The site on this CENP-V/GFA domain-containing protein poses a problem of mixed chemistry. Aliphatic and aromatic side chains lie among charged groups and a proline-containing loop, so a binder must cover nonpolar surface while accommodating polar neighbours that would otherwise face water. The starting design is a helical minibinder of 76 residues.

Target sequence: MDDTNGSHDTIYNGSCHCKFITYTVGLSLSTPDPRYNATITKCNCTICQKSGNLLIQPDSGTLKVLTPPNWRDVLGDYTFGEKRIHHYFCPHCGVRPFLEGVLVMGGEKIPVQRLNMLSIDGRVDGKEMIELKNIKVKYFSGRDDDWTRGLSDEPYEGGTW

Starting binder sequence: QPDASFDDILSFFELVKAFFKSGDNSSERVVKMYKKFLEFLEKNGEKIAKNPELAKKFRELYQQFERLIDMIIHQQ

Predicted complex (target, then binder):
């Protein structure tokens, strides 16, 4: 089979430590197509620091939790503030593989998802994950609530490394 | 079926730049513009990708949107 578009939507599998949560997800880390230009971020906000988050936006519609069934009802589900974002975690081992929510603003709805890349186990096709060796991380200052601070190649103050 | 011309692509790029320069980063405006940006990329992304300079410009805009969306997510 000729895979002329195999440079996007590489499918990965991942899990929490105890394997109660298992999932597949698509990421397009090396395509020149701007539709797939996901940024890998590390944020200095306290939830991200305490969760060990290294976040990426998955390719749209590709995050599929394989186990457990009814996972939105069964996983640990932490919300705070306006409670729009669900920080899911394994209730047994505590690993936090992903978050999701729906931003509802002015009659518009945008679903959002972020994957903790540290929960990835491998590629579904069994090939070595060589593309992850060249990941470039951008740093984000979530503590300051300051829209003028951009993404940085260096950690922001307050505890990101 | 609407196939954006090169001039239309540049005009949209300038529209998004003006949005960022306006300084009005209300969550409603960010979400609305982000949706328009994603829809434009869905229709025109292949054409943009064939021009490396345009692709770079649009990836930079995408990164700026991702920062603003992340700000909304983390400000919960």
């Amino acid at each position: 089979m000729d895979d002329t578009n195999g440079s996007h939507d590489t499918i990965y599998n991942g899990s929490c430590h105890c394997k109660f949560i298992t999932y597949t997800v698509g990421l397009s880390l090396s395509t020149p197509d701007p539709r797939y230009n996901a940024t890998i971020t590390k944020c200095n906000c306290t939830i991200c620091q305490k969760s060990g988050n290294l976040l990426i936006q998955p390719d749209s519609g590709t995050l599929k939790v394989l186990t457990p069934p009814n996972w939105r009802d069964v996983l640990g589900d932490y919300t705070f503030g306006e409670k729009r974002i669900h920080h899911y975690f394994c209730p047994h081992c505590g690993v936090r593989p992903f978050l999701e929510g729906v931003l509802v603003m002015g009659g518009e709805k945008i679903p959002v998802q972020r994957l903790n890349m540290l929960s990835i186990d491998g590629r579904v096709d069994g090939k070595e994950m060589i593309e992850l060796k060249n990941i470039k991380v951008k740093y984000f200052s979530g503590r300051d609530d300051d829209w003028t601070r951009g993404l940085s190649d260096e950690p922001y103050e307050g505890g990101t490394w | 079926q609407p196939d954006a011309s090169f001039d239309d692509i540049l005009s949209f790029f300038e529209l998004v730049k003006a949005f960022f320069k306006s300084g009005d980063n209300s969550s409603e405006r960010v979400v609305k513009m982000y949706k328009k940006f994603l829809e434009f990329l869905e229709k025109n992304g292949e054409k943009i990708a064939k021009n490396p300079e345009l692709a770079k410009k649009f990836r930079e805009l995408y990164q700026q949107f991702e920062r603003l969306i992340d700000m909304i997510i983390h400000q919960q």

All structures and effects described here are predicted, and none rests on a binding measurement. Substitutions are made in the binder, each time on the current lead, which is initially the starting design.

## Mutant 1

The Asp8Ala+Val31Ile mutant, modelled with the target, seems to bind about as well as the starting design. Binder position 8 makes no lasting contact in either form, and isoleucine at 31 meets the same target residues as valine: Leu103, Met105 and Ile110. Neither substitution is kept.

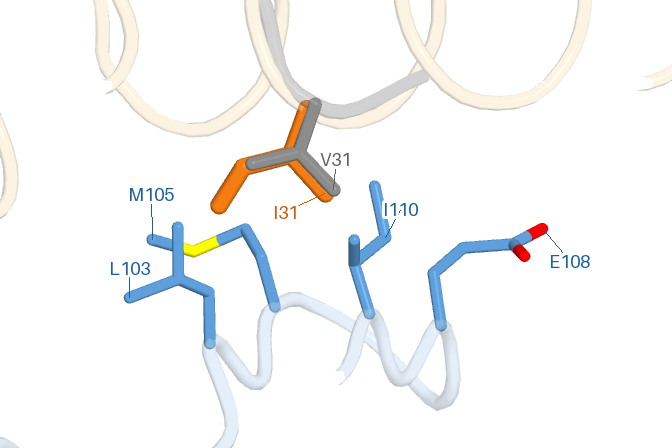
Val31Ile is shown with the old side chain in gray, the new one in orange, and target Leu103, Met105, Glu108 and Ile110 in blue. Dashes in these pictures mark polar contacts in a single prediction; some don't hold up in repeat predictions, and the text doesn't count them.

## Mutant 2

The binder with Glu28His+Arg59Met+Ile69Phe is a weaker predicted hit than the current lead. Phe69 reaches target Leu103, Met105 and Ile110, but position 28 withdraws from target Met105, and Met59 cannot reproduce arginine's hydrogen bond to the target Pro32 backbone. The individual effects cannot be separated.

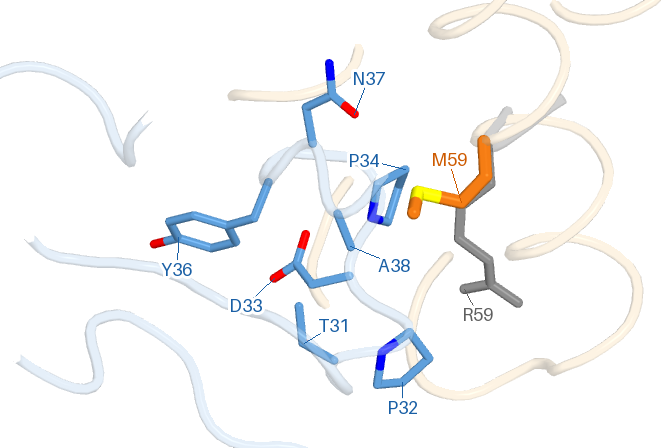
Arg59Met is shown beside target Pro32, Asp33 and Pro34.

## Mutant 3

Bearing Arg67Met, the binder is predicted to bind more strongly and becomes the current lead. In helix 3, arginine lies against target Phe140, Gly150 and Leu151 and hydrogen bonds to the backbone of target Trp147 and Arg149. Methionine gives up those bonds but packs against the first three residues and Trp147. This largely nonpolar patch probably prefers a side chain that brings no charge to desolvate.

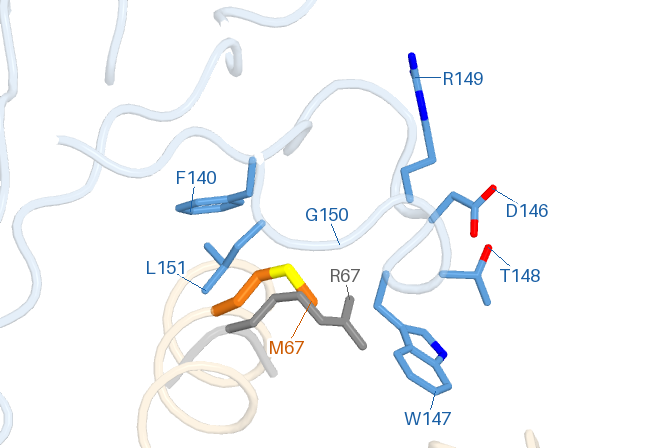
Arg67Met is shown among target Phe140, Trp147, Gly150 and Leu151.

## Mutant 4

Under Glu46Val+Ile73Phe, predicted affinity goes down. Valine removes a salt bridge from helix 2 to target Arg35. Phe73 retains target Ile85 and Val112 but exchanges Arg114 for Leu103. Either change could account for the decline.

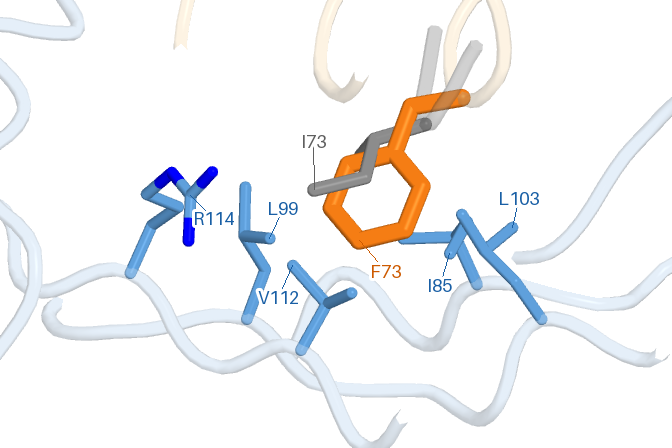
Ile73Phe is shown with target Ile85, Leu103, Val112 and Arg114.

## Mutant 5

The computed verdict on Ile48Glu+Ala55Lys+Arg59Gln is greatly worsened binding. No reliable placement emerges for this mutant, so its contacts are unknown. In the current lead, all three positions face the target loop around Pro32 and Pro34, where replacing nonpolar side chains with charged ones may be costly.

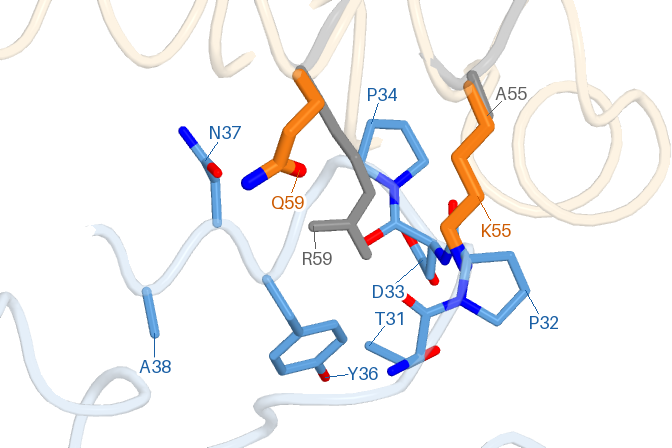
Arg59Gln and Ala55Lys are shown near target Pro32 and Pro34, with the mutant superposed on the current lead's pose.

## Mutant 6

Modelled in the complex, Leu41Val+Ile73Leu appears to be a weaker binder. The shorter Val41 still touches target Pro34 and Arg35, while Leu73, like phenylalanine before it, trades target Arg114 for Leu103. Both substitutions preserve hydrophobicity, suggesting that shape matters at one or both positions.

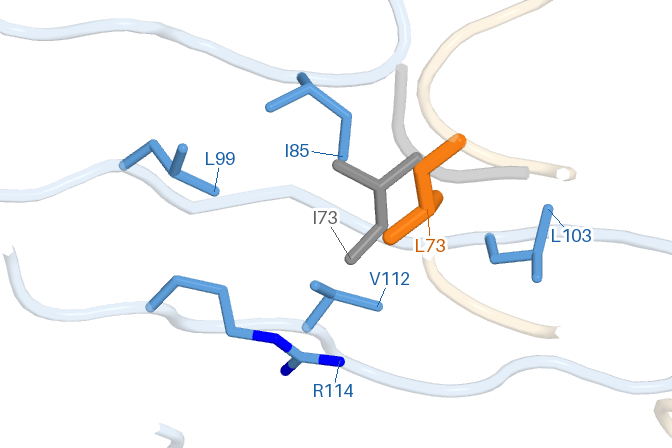
Ile73Leu is shown with target Ile85, Leu103, Val112 and Arg114.

## Mutant 7

The binder with Arg59Ser is a predicted hit comparable to the current lead, which stays in place. Serine only grazes target Pro32 and Pro34, and hydrogen bonds to target Thr31 and Asn37 disappear. Arginine's contacts here apparently bring little net benefit.

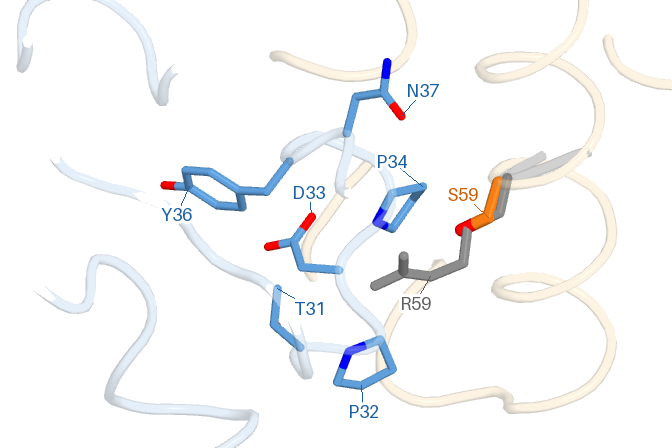
Arg59Ser is shown beside target Thr31, Pro32, Pro34 and Asn37.

## Mutant 8

Bearing Tyr34Arg+Arg59Ser+Tyr62His, the binder is expected to bind more strongly, and all three substitutions are carried forward. Both tyrosines' hydrogen bonds to target Gln57 are lost, and Arg34 merely brushes target Ile110. His62 stays against target Arg35 and Asn37 and adds a hydrogen bond to the Pro34 backbone. Since Arg59Ser alone changes little, the gain probably involves position 34 or 62, perhaps through that new bond.

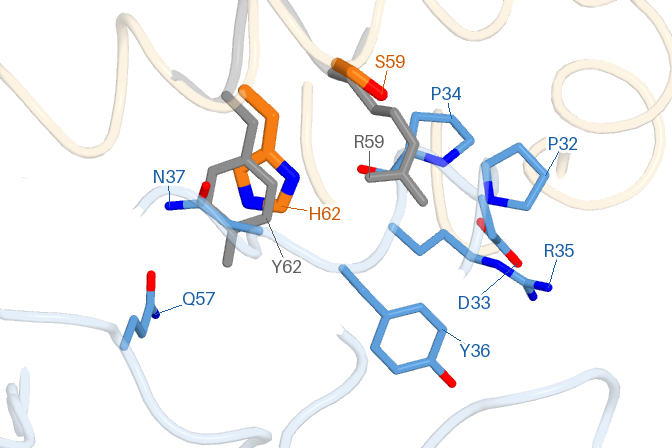
Tyr62His and Arg59Ser are shown with target Pro34, Arg35, Asn37 and Gln57.

## Mutant 9

Under Leu41Tyr+Met67Glu, computed affinity falls sharply. Glu67 keeps only target Leu151 from methionine's patch, consistent with a carboxylate suiting that surface poorly. Tyr41 still meets target Pro34 and Arg35, but binder Ile48, Ala49 and His62 each lose a contact along that loop. Both substitutions may contribute.

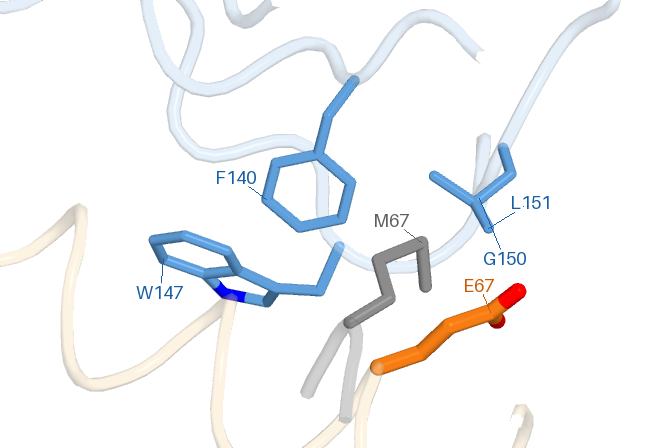
Met67Glu is shown with target Phe140, Trp147, Gly150 and Leu151.

## Mutant 10

The predicted verdict on Ala55Ser+Gln63Glu is improved binding, and this mutant becomes the current lead. Where alanine hardly reaches the target, Ser55 hydrogen bonds to the backbone of target Pro32. Glu63 preserves glutamine's hydrogen bond to target Thr39, adding contact with Leu151 and a salt bridge to Lys138. Either new polar pairing could underlie the gain.

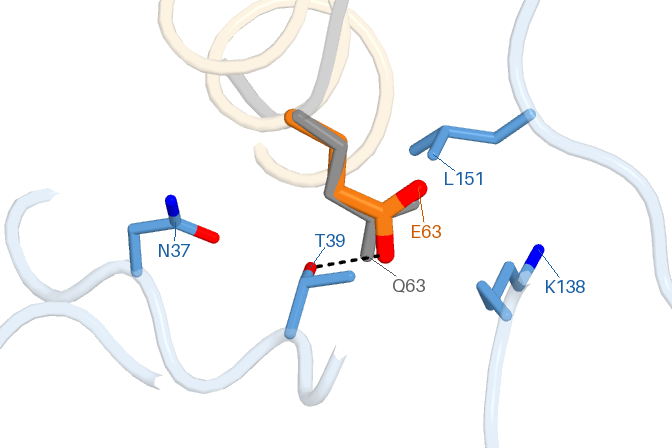
Gln63Glu is shown with target Thr39, Lys138 and Leu151.

## Mutant 11

The modelled Glu46Met+Ile69Gln mutant seems a much weaker binder. Its position on the target is too uncertain to assign contacts. The substitutions remove the acidic partner of target Arg35 and put a polar amide where isoleucine meets target Met105, both plausible liabilities.

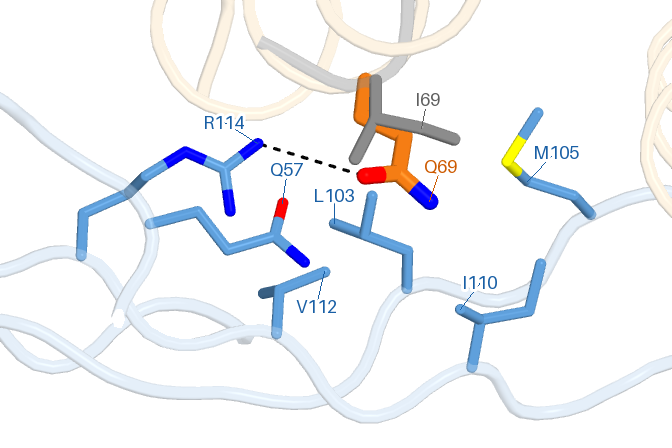
Ile69Gln is shown near target Leu103, Met105 and Ile110.

## Mutant 12

The binder with Leu41Val+Ser59Pro+His74Arg is a far weaker predicted hit than the current lead. Val41 keeps leucine's partners, and Arg74 adds target Cys48 to histidine's contacts with target Cys43, Cys45 and Phe140. However, binder Glu46 and Ser55 lose their bonds to target Arg35 and Pro32. Proline may distort helix 3, although its effect is not isolated.

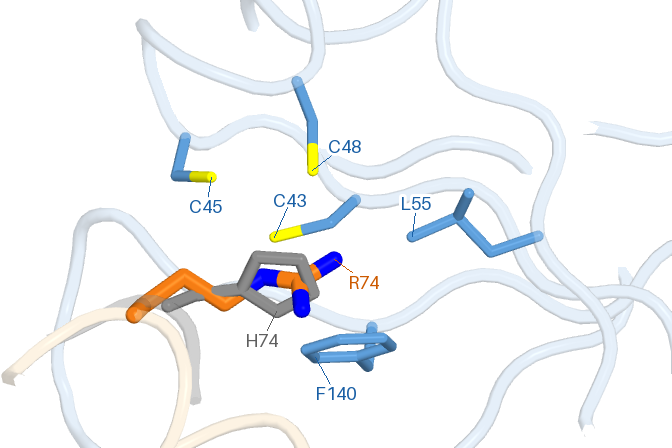
His74Arg is shown with target Cys43, Cys45, Cys48 and Phe140.

## Mutant 13

Bearing Ile69Phe+Ile73Leu, the binder is predicted to bind much less strongly. Phe69 extends from target Met105 to Leu103 and Ile110, while Leu73 again loses target Arg114. Binder Ser55 and Glu66 also lose some packing, so the added bulk may shift helix 3.

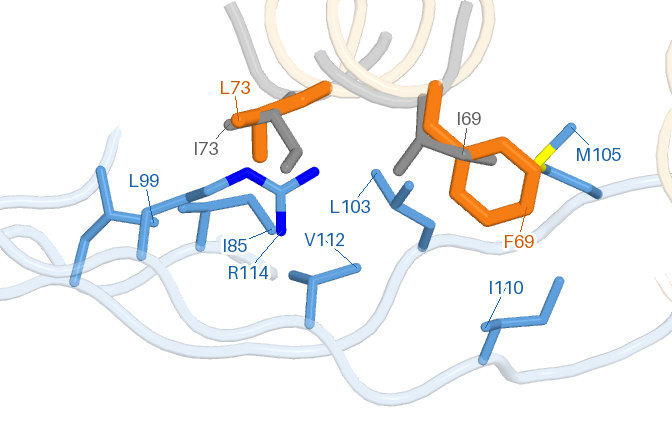
Ile73Leu and Ile69Phe are shown against target Ile85, Leu103, Met105, Ile110 and Arg114.

## Mutant 14

Under Asn25Ile+Ala49Ile+Asp70Thr, modelled affinity declines. Position 25 remains on target Trp147. Ile49 keeps target Asp33, but both it and binder Ser55 let go of target Pro32. Thr70 replaces the salt bridge to target Arg114 with a hydrogen bond. Poorer loop fit and lost charge pairing are both possible causes.

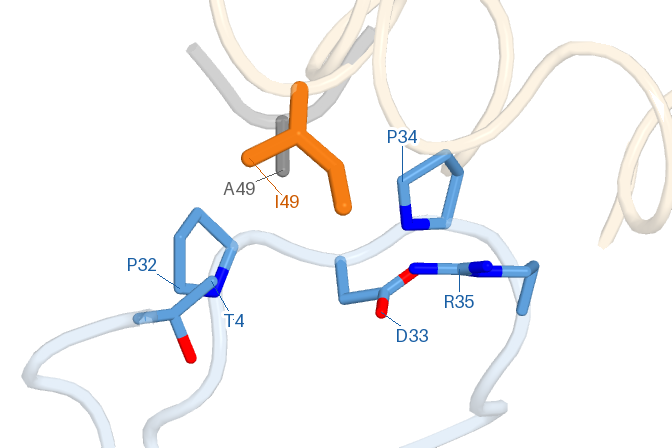
Ala49Ile is shown beside target Pro32, Asp33 and Pro34.

## Mutant 15

For Arg34Glu+Glu66Val, the computed verdict is much worse binding. Position 34 goes from marginal contact to none that persists. Val66 retains target Asn37 but loses Gln57 and the salt bridge to Arg114. That bridge is the more visible loss, though the charge reversal at binder position 34 may also matter.

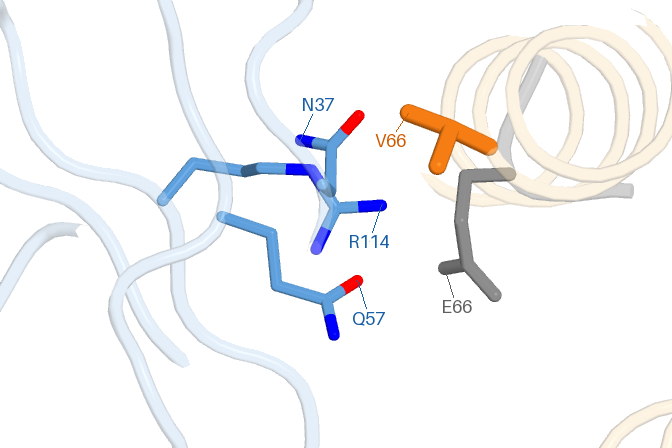
Glu66Val is shown with target Asn37, Gln57 and Arg114.

## Mutant 16

Modelled with the target, Asp7Arg+Ser27Asp seems little different as a binder and is not retained. Position 7 in helix 1 stays out of regular contact, and Asp27 rests on target Met105 as serine does.

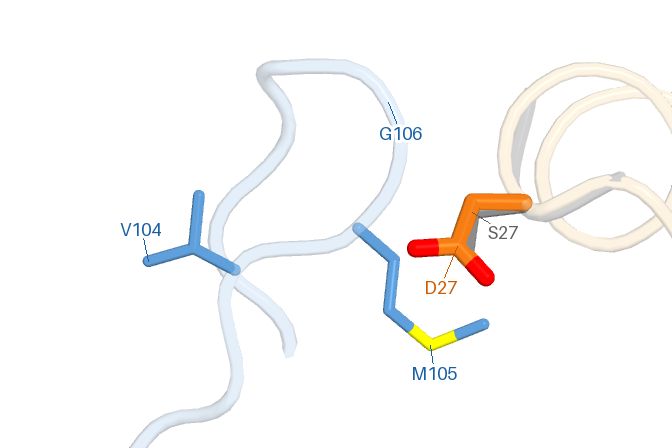
Ser27Asp is shown beside target Val104, Met105 and Gly106.

## Mutant 17

The binder with Leu41Phe is a much weaker predicted hit than the current lead. Phenylalanine keeps target Pro34 and Arg35, yet binder Glu46, Ile48 and Ala49 lose their respective contacts with target Arg35, Pro34 and Pro32. As with tyrosine, the ring may prevent neighbouring residues from settling onto the loop.

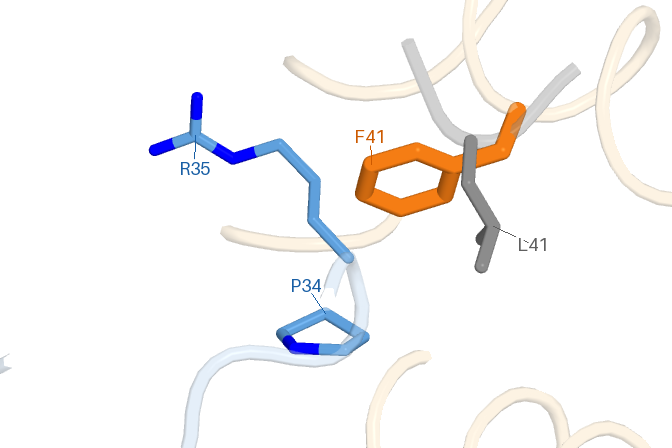
Leu41Phe is shown against target Pro34 and Arg35.

## Final design and site preferences

The best design overall is mutant 10, which carries Tyr34Arg+Ala55Ser+Arg59Ser+Tyr62His+Gln63Glu+Arg67Met and is predicted to bind far better than the starting design, with a confidently modelled interface.

Final binder sequence: QPDASFDDILSFFELVKAFFKSGDNSSERVVKMRKKFLEFLEKNGEKIAKNPELSKKFSELHEQFEMLIDMIIHQQ

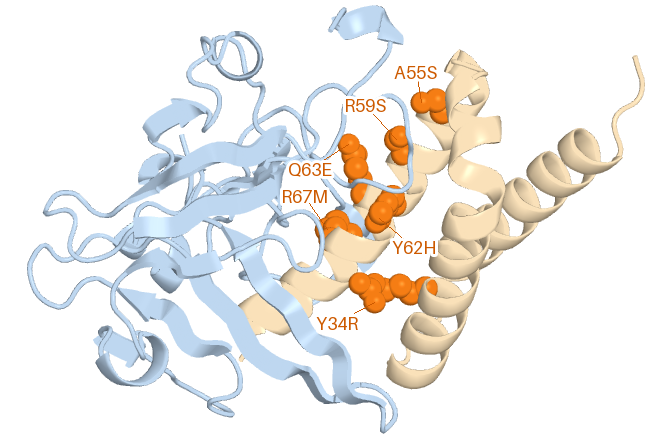
The final complex is shown with the target in pale blue, the binder in pale orange, and side chains that differ from the start as orange spheres.

The predictions favor an interface carried mainly by binder helix 3. Methionine at 67, facing target Phe140 and Leu151, is the only gain traced to a single substitution and is preferred to a charged side chain. Isoleucines at 69 and 73 suit the target's nonpolar strand residues. Acidic side chains at 63, 66 and 70 complement target Lys138 and Arg114, although this evidence comes from combined substitutions.

Along the target loop from Pro32 to Arg35, the models favor binder Leu41 and Ile48 for packing, Glu46 for charge pairing, a small residue at 49, and Ser55 and His62 for hydrogen bonds to the target backbone. Serine suffices at 59. They disfavor an aromatic ring at 41 and, less directly, aromatic or polar replacements at 69, reshaping at 73, proline within helix 3, and removal of the acids that face the target's arginines.